Target, the Doc (death on curing) toxin: MKIHWSVIAEDDLDAIYDYIAQDQPKNAERFTDKLVDSVEPLQDNPYMGRPVPEAEDRNDVRELIQQGYRILYLVQAEREQIQILTIFHGSLNLAGFPTKPWEV

Starting nanobody, numbered sequentially along the chain: EVQLVESGGGVVQPGRSLRLSCAASGFTISVAIMHWVRQAPGKGLEWIGNIYNRHYVFYNPSLKSLVTISRDDSTNTLYLQMNSLRAEDTAIYYCARQDFFSPELAYWGKGTLVTVSS

Co-folded model of the target and the binder:
Amino acid sequence: MKIHWSVIAEDDLDAIYDYIAQDQPKNAERFTDKLVDSVEPLQDNPYMGRPVPEAEDRNDVRELIQQGYRILYLVQAEREQIQILTIFHGSLNLAGFPTKPWEV
Amino acid sequence: EVQLVESGGGVVQPGRSLRLSCAASGFTISVAIMHWVRQAPGKGLEWIGNIYNRHYVFYNPSLKSLVTISRDDSTNTLYLQMNSLRAEDTAIYYCARQDFFSPELAYWGKGTLVTVSS
């Protein structure tokens, strides 16, 4: 399957980079590279991520975890595509988001 | 250098409203997870809430109806609006920046004292 990064996920990656880079520019690069690299295996293993608990009945909404960050993605099997929806720190309350990432 | 400076504290009468400010320097506040925390005299720390990118705001359920957290990205400033203040709201109020990888609050301001008294 092909990996497609949403505009939101690209903006999230930039924000994470900017936040860390002000204190630790080399670690910002390493961590954001790690986030990008972590999704590559999804091309051959679309369901390797865990079901997102907040998306109860959506088996096509999955997540990877990297150092406390949740990478939410959508498996679009009919399009042979994986869409990276958003990346955020797991301490945030996804159930309280005003718009669910999988509903846009 | 990361700095957080709270202001707007002071003595206020019960039933009044007060807005606290937290001026941030050395980083961009809009990309950080920012928190308000308070400590009443002789008590432990009490979490008030946090705010993150796209203005996602989460509150301590016990304080949810009394407080509003907001941010002005153009001035790099965090705000706490408090309404219907009571004597039990007397505390030192801190803003803090969360760590990049853990829920720990890594950087703290010195705090601003709010005293609710007749």

Every structure and every effect on binding described here was predicted by computation rather than measured.

## Variant 1: positions 32 and 100

Mutating the binder's Ala32 to Val and Phe100 to Met made predicted affinity fall sharply. No reliable complex could be modelled. In the starting design, Ala32 in CDR1 rested against target Tyr19, and Phe100 in CDR3 against target Tyr19, Ile20 and Asp23. Crowding by valine or loss of the aromatic ring may have spoiled the fit to this helix. The starting design remained the parent sequence.

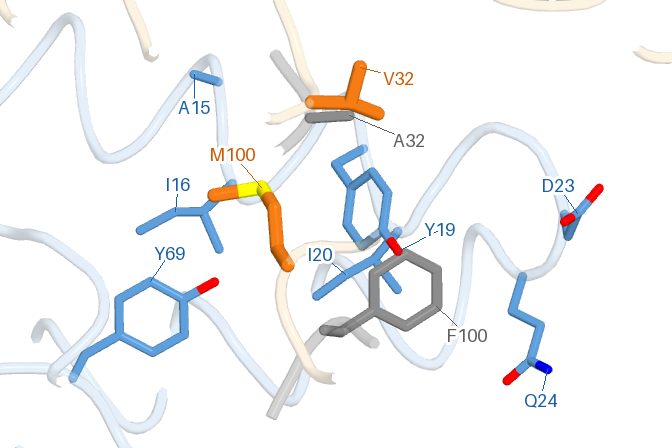
Phe100 to Met and Ala32 to Val near target Tyr19, Ile20 and Asp23, with old side chains gray, new ones orange and target residues blue. Throughout, dashed lines are the polar contacts of just the one model drawn; some don't hold up in repeat predictions, and the text doesn't count them.

## Variant 2: positions 26 and 58

Gly26 to Tyr with Phe58 to Tyr left predicted affinity essentially unchanged. Position 26 in CDR1 only grazed target Gln22 with either residue. In CDR2, Phe58 had lain against target Leu92, Asn93, Gly96 and Phe97, whereas tyrosine kept only Asn93 and Gly96. Both positions appeared tolerant, but neither mutation was kept.

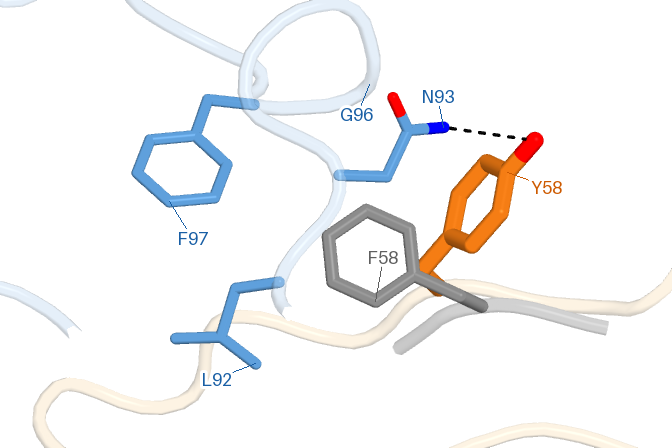
Phe58 to Tyr beside target Leu92, Asn93, Gly96 and Phe97.

## Variant 3: positions 54 and 97

With Arg54 to Leu and Arg97 to Gln, the modelled interface deteriorated severely, and the binder's placement became uncertain. Arg54 in CDR2 had formed a salt bridge with target Asp12. Arg97 in CDR3 had formed another with target Asp23, while also touching and hydrogen bonding to target Tyr19. Neutral side chains cannot supply this charge pairing, a likely cause of the decline, though the two losses could not be separated.

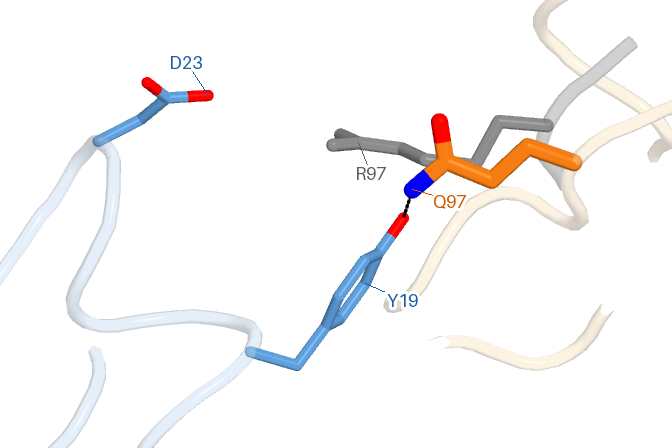
Arg97 to Gln next to target Tyr19 and Asp23.

## Variant 4: positions 28 and 52

Thr28 to Ser together with Tyr52 to Ser was expected to reduce affinity greatly. The variant had no dependable binding geometry. In the parent sequence, Thr28 in CDR1 hydrogen bonded to target Gln22 through its backbone, which serine could in principle also do. Tyr52 in CDR2 covered target Leu92, and serine may have been too small to shield that hydrophobic side chain. Neither mutation was tested alone.

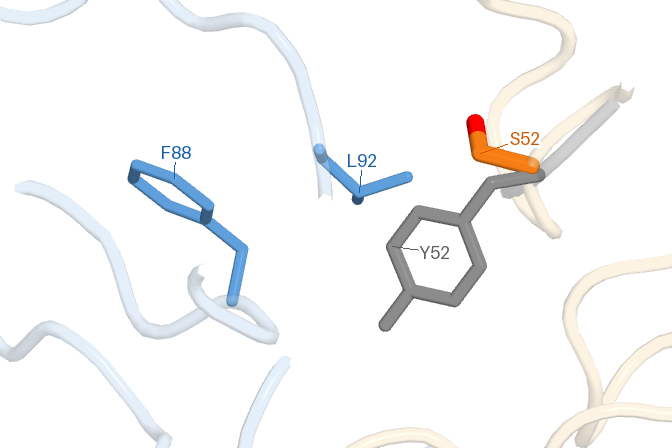
Tyr52 to Ser near target Phe88 and Leu92, with the variant overlaid on the parent's pose.

## Variant 5: positions 31 and 58

After Val31 to Ile and Phe58 to Gln, predicted affinity held about steady. Val31 in CDR1 had touched target Ala15 and Tyr19, and the longer isoleucine met Asp18 and Tyr19 on the same helix. Gln58 retained only the contact with target Asn93, suggesting that the ring's wider coverage of that loop was dispensable. The parent sequence stayed as it was.

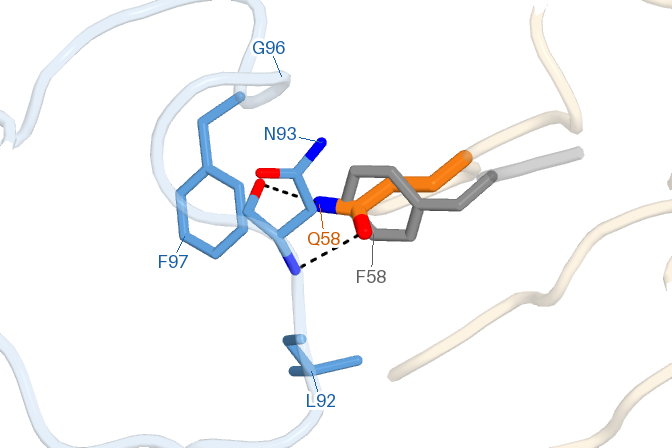
Phe58 to Gln alongside target Leu92, Asn93, Gly96 and Phe97.

## Variant 6: positions 100 and 101

Phe100 to Ile and Phe101 to Leu caused predicted affinity to fall, with no well-defined complex to inspect. Both CDR3 rings had pressed against target Ile20, and Phe101 also reached target Phe31, Gln67 and Tyr69. The replacements were still hydrophobic, so this partly aromatic surface may have required the size and flat shape of at least one of the rings.

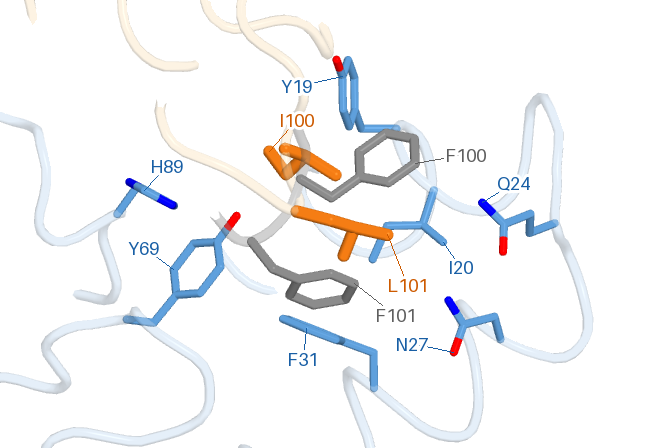
Phe100 to Ile and Phe101 to Leu among target Tyr19, Ile20, Phe31 and Tyr69.

## Variant 7: positions 31 and 54

When Val31 to Met was paired with Arg54 to Tyr, predicted affinity fell steeply. The binder could not be placed with confidence. Tyrosine lacks the charge that Arg54 offered target Asp12, and long, flexible methionine may have fitted against target Ala15 and Tyr19 less neatly than valine. Either could have contributed.

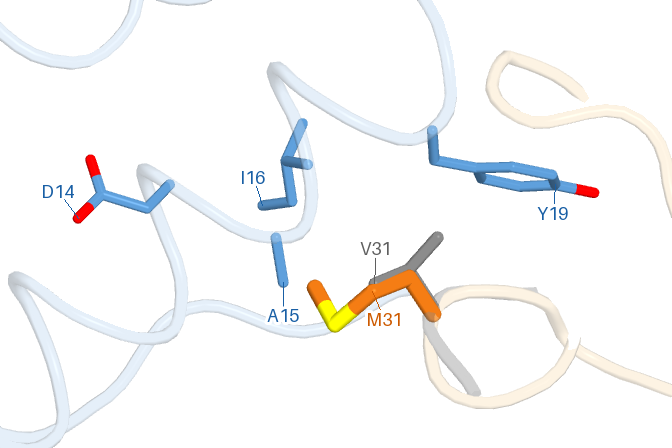
Val31 to Met near target Ala15, Ile16 and Tyr19, with the variant superimposed on the parent's pose.

## Variant 8: positions 26 and 58

With Gly26 to Phe and Phe58 to Gln, the modelled interface improved. Phe26 made no persistent contact where glycine had brushed target Gln22, and Gln58 again touched only target Asn93. A backbone hydrogen bond to target His89 passed from binder Phe101 to Phe100. These contacts did not explain the gain, and neither mutation could be credited alone. This variant became the parent sequence.

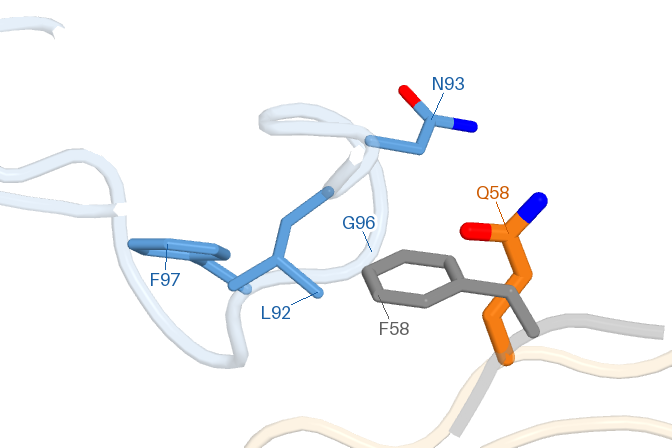
Phe58 to Gln shown with target Leu92, Asn93, Gly96 and Phe97.

## Variant 9: position 98

The single mutation Gln98 to Ser was expected to reduce affinity substantially, and it yielded no trustworthy model of the complex. Gln98 in CDR3 had linked two parts of the target, hydrogen bonding to Tyr19 through its backbone and to Ser91 through its side chain. Serine is also polar, but was probably too short to reach target Ser91.

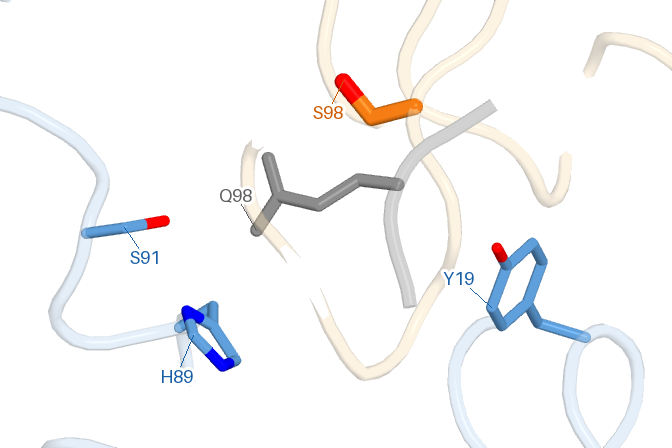
Gln98 to Ser near target Tyr19, His89 and Ser91.

## Variant 10: positions 31 and 54

Val31 to Ala with Arg54 to Tyr made the modelled interface deteriorate markedly. In the parent sequence, Val31 nestled against target Ala15, Asp18 and Tyr19, whereas alanine only skimmed Ala15 and Tyr19. Tyr54 lost the salt bridge to target Asp12 and found no lasting contact in exchange. Weaker packing and lost charge pairing along one helix offered a plausible explanation.

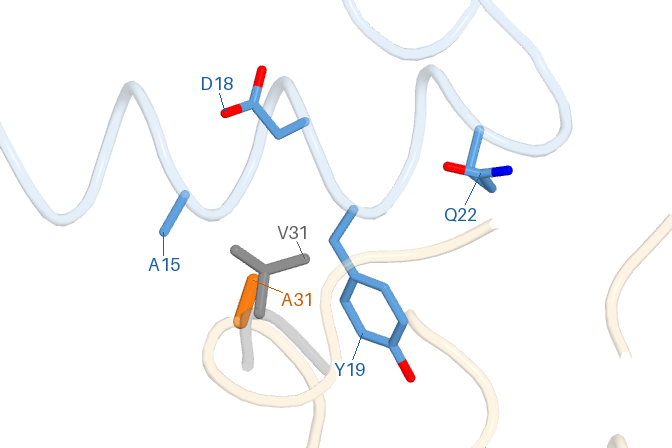
Val31 to Ala beside target Ala15, Asp18 and Tyr19.

## Variant 11: position 32

Ala32 to Phe, on its own, produced a large fall in predicted affinity. The binding mode was left unresolved. Alanine's methyl group had sat directly against target Tyr19, so there was probably no room for a ring without pushing CDR1 off the helix.

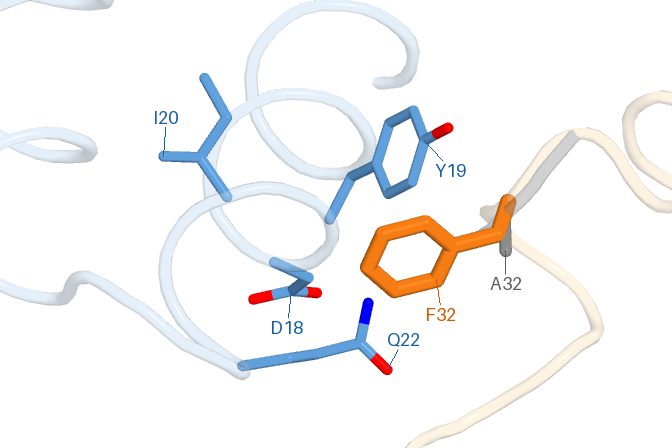
Ala32 to Phe near target Asp18, Tyr19 and Gln22, with the variant placed in the parent's pose.

## Variant 12: positions 31 and 52

Following Val31 to Ile and Tyr52 to Leu, the modelled interface deteriorated greatly, and no convincing arrangement of the two proteins emerged. Ile31 had been tolerated in variant 5, while both variants lacking Tyr52 fared badly. This suggested, without isolating the effect, that the tyrosine's contact with target Leu92 mattered and that an aliphatic side chain was a poor substitute.

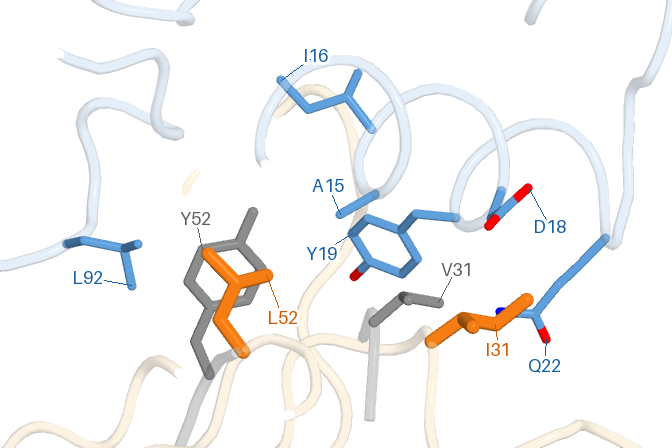
Val31 to Ile and Tyr52 to Leu with target Ala15, Asp18, Tyr19 and Leu92.

## Variant 13: positions 54 and 101

Combining Arg54 to Tyr with Phe101 to Tyr was expected to reduce affinity sharply. The new contacts could not be assigned reliably. Tyr101 would bring a hydroxyl toward hydrophobic target Ile20 and Phe31, where burial could be costly. However, every variant that removed Arg54's pairing with target Asp12 did very poorly, so the hydroxyl's own effect remained unknown.

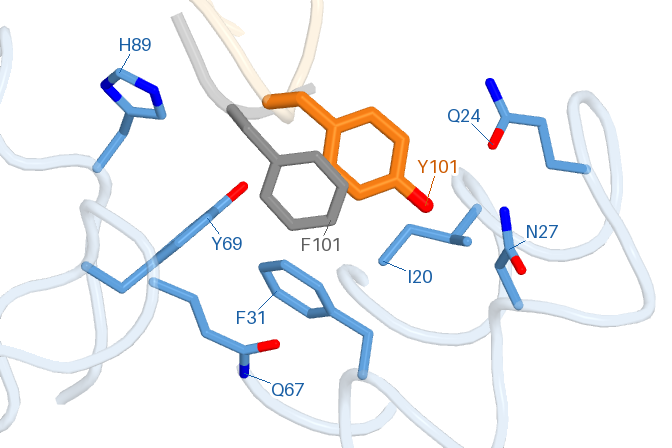
Phe101 to Tyr among target Ile20, Phe31, Gln67 and Tyr69.

## Variant 14: positions 98 and 101

With Gln98 to Thr and Phe101 to Val, predicted affinity fell a long way, and the complex was too uncertain to interpret. Both replacements are short and branch close to the backbone. Threonine, like serine earlier, may have failed to reach target Ser91, and valine probably could not span target Ile20, Phe31, Gln67 and Tyr69 as the ring had.

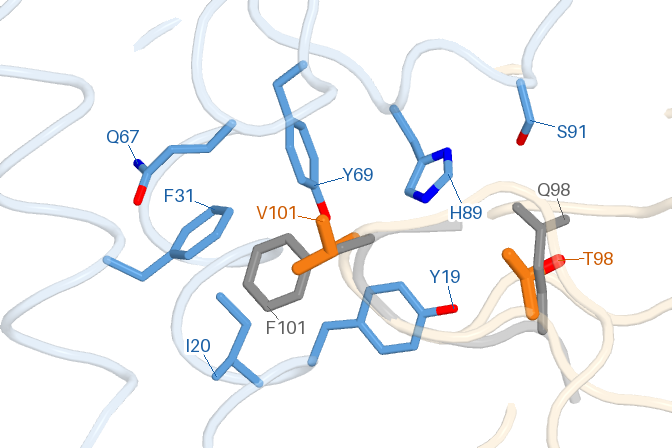
Phe101 to Val and Gln98 to Thr near target Ile20, Phe31, Tyr69 and Ser91.

## Variant 15: positions 29 and 53

Ile29 to Val plus Asn53 to Leu was expected to enhance affinity. Position 29 in CDR1 had no consistent target contact before or after. In CDR2, Leu53 settled against target Ala15, which asparagine had scarcely reached, and the backbone hydrogen bond to target His89 returned from binder Phe100 to Phe101. A nonpolar partner for alanine may have helped, although an effect of Val29 on loop shape was also possible. Both mutations joined the parent sequence.

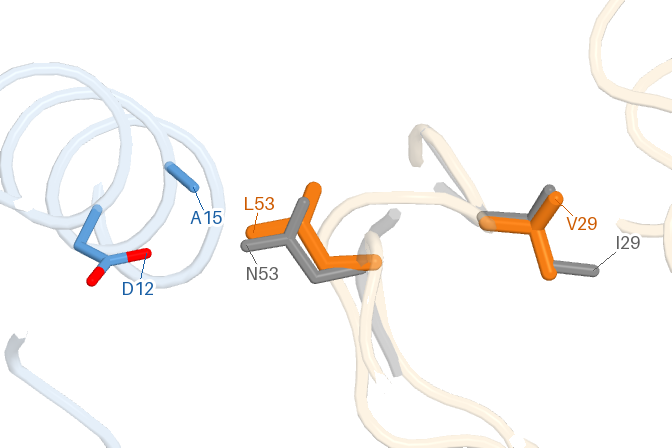
Asn53 to Leu and Ile29 to Val shown with target Asp12 and Ala15.

## Variant 16: position 55

His55 to Asn alone made predicted affinity rise. This CDR2 position exchanged a contact with target Phe97 for one with Pro98. Binder Tyr52 now reached target Phe97, and binder Arg54 gained packing against target Ile8 and a hydrogen bond to target Thr86, although Leu53 lost its contact with target Ala15. The smaller side chain may have let its neighbours seat more closely. Asn55 was carried forward.

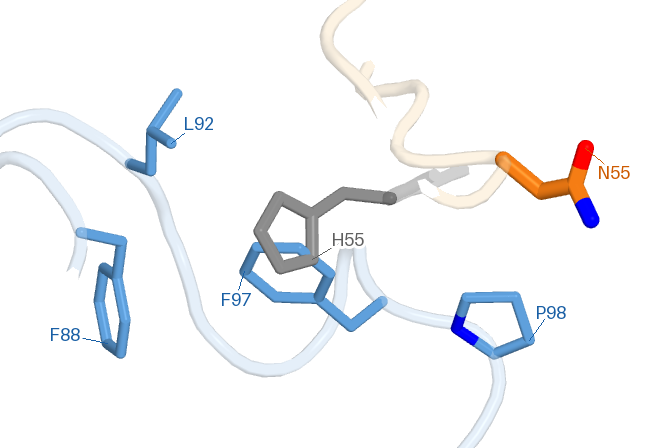
His55 to Asn beside target Leu92, Phe97 and Pro98.

## Variant 17: positions 32 and 98

With Ala32 to Ser and Gln98 to Glu, the modelled interface deteriorated. Ser32 still touched target Tyr19, and Glu98 preserved the hydrogen bonds to target Tyr19 and Ser91. The losses lay elsewhere in the binder: Ile33's backbone hydrogen bond to target Tyr19, Tyr52's contact with target Phe97, and Phe101's with target Tyr69. Burying a new hydroxyl or a negative charge may have unsettled the surrounding fit. Neither mutation was kept.

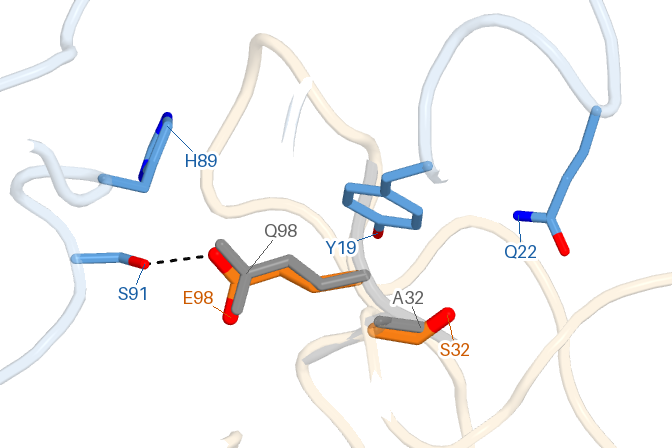
Gln98 to Glu and Ala32 to Ser near target Tyr19, His89 and Ser91.

## The best design and what Doc wants from a binder

Variant 16 was the best overall, with predicted affinity far above that of the starting design. It carried Gly26 to Phe, Ile29 to Val, Asn53 to Leu, His55 to Asn and Phe58 to Gln.

Final sequence: EVQLVESGGGVVQPGRSLRLSCAASFFTVSVAIMHWVRQAPGKGLEWIGNIYLRNYVQYNPSLKSLVTISRDDSTNTLYLQMNSLRAEDTAIYYCARQDFFSPELAYWGKGTLVTVSS

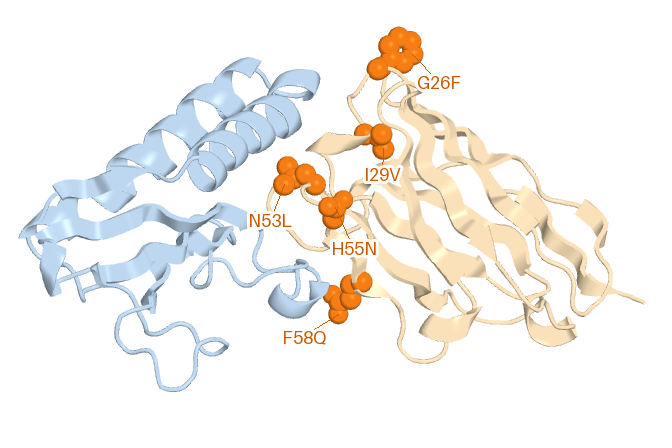
The whole final complex, with the target pale blue, the binder pale orange and side chains that differ from the start as orange spheres.

The predictions favored a binder that gripped both the target helix around Tyr19 and the target stretch from Ser91 to Pro98. In CDR3, that meant aromatic Phe100 and Phe101 over target Ile20 and its neighbours, and a long, neutral hydrogen bonding side chain, Gln98, reaching target Ser91. Arg54 and Arg97 supplied positive charges opposite target Asp12 and Asp23. CDR1 did best with a small alanine at 32 and a branched hydrophobic residue, valine or isoleucine, at 31. In CDR2, the predictions favored Tyr52 against target Leu92 and Phe97, and asparagine over histidine at 55. Binder positions 26 and 58 accepted varied side chains, while Val29 and Leu53 were favored as a pair.

The clearest changes to avoid, according to the predictions, were bulk at binder position 32 and a short side chain at 98, each tested alone. Paired mutations also argued against neutralizing either arginine, removing the rings at 52, 100 and 101, or combining a hydroxyl at 32 with a negative charge at 98.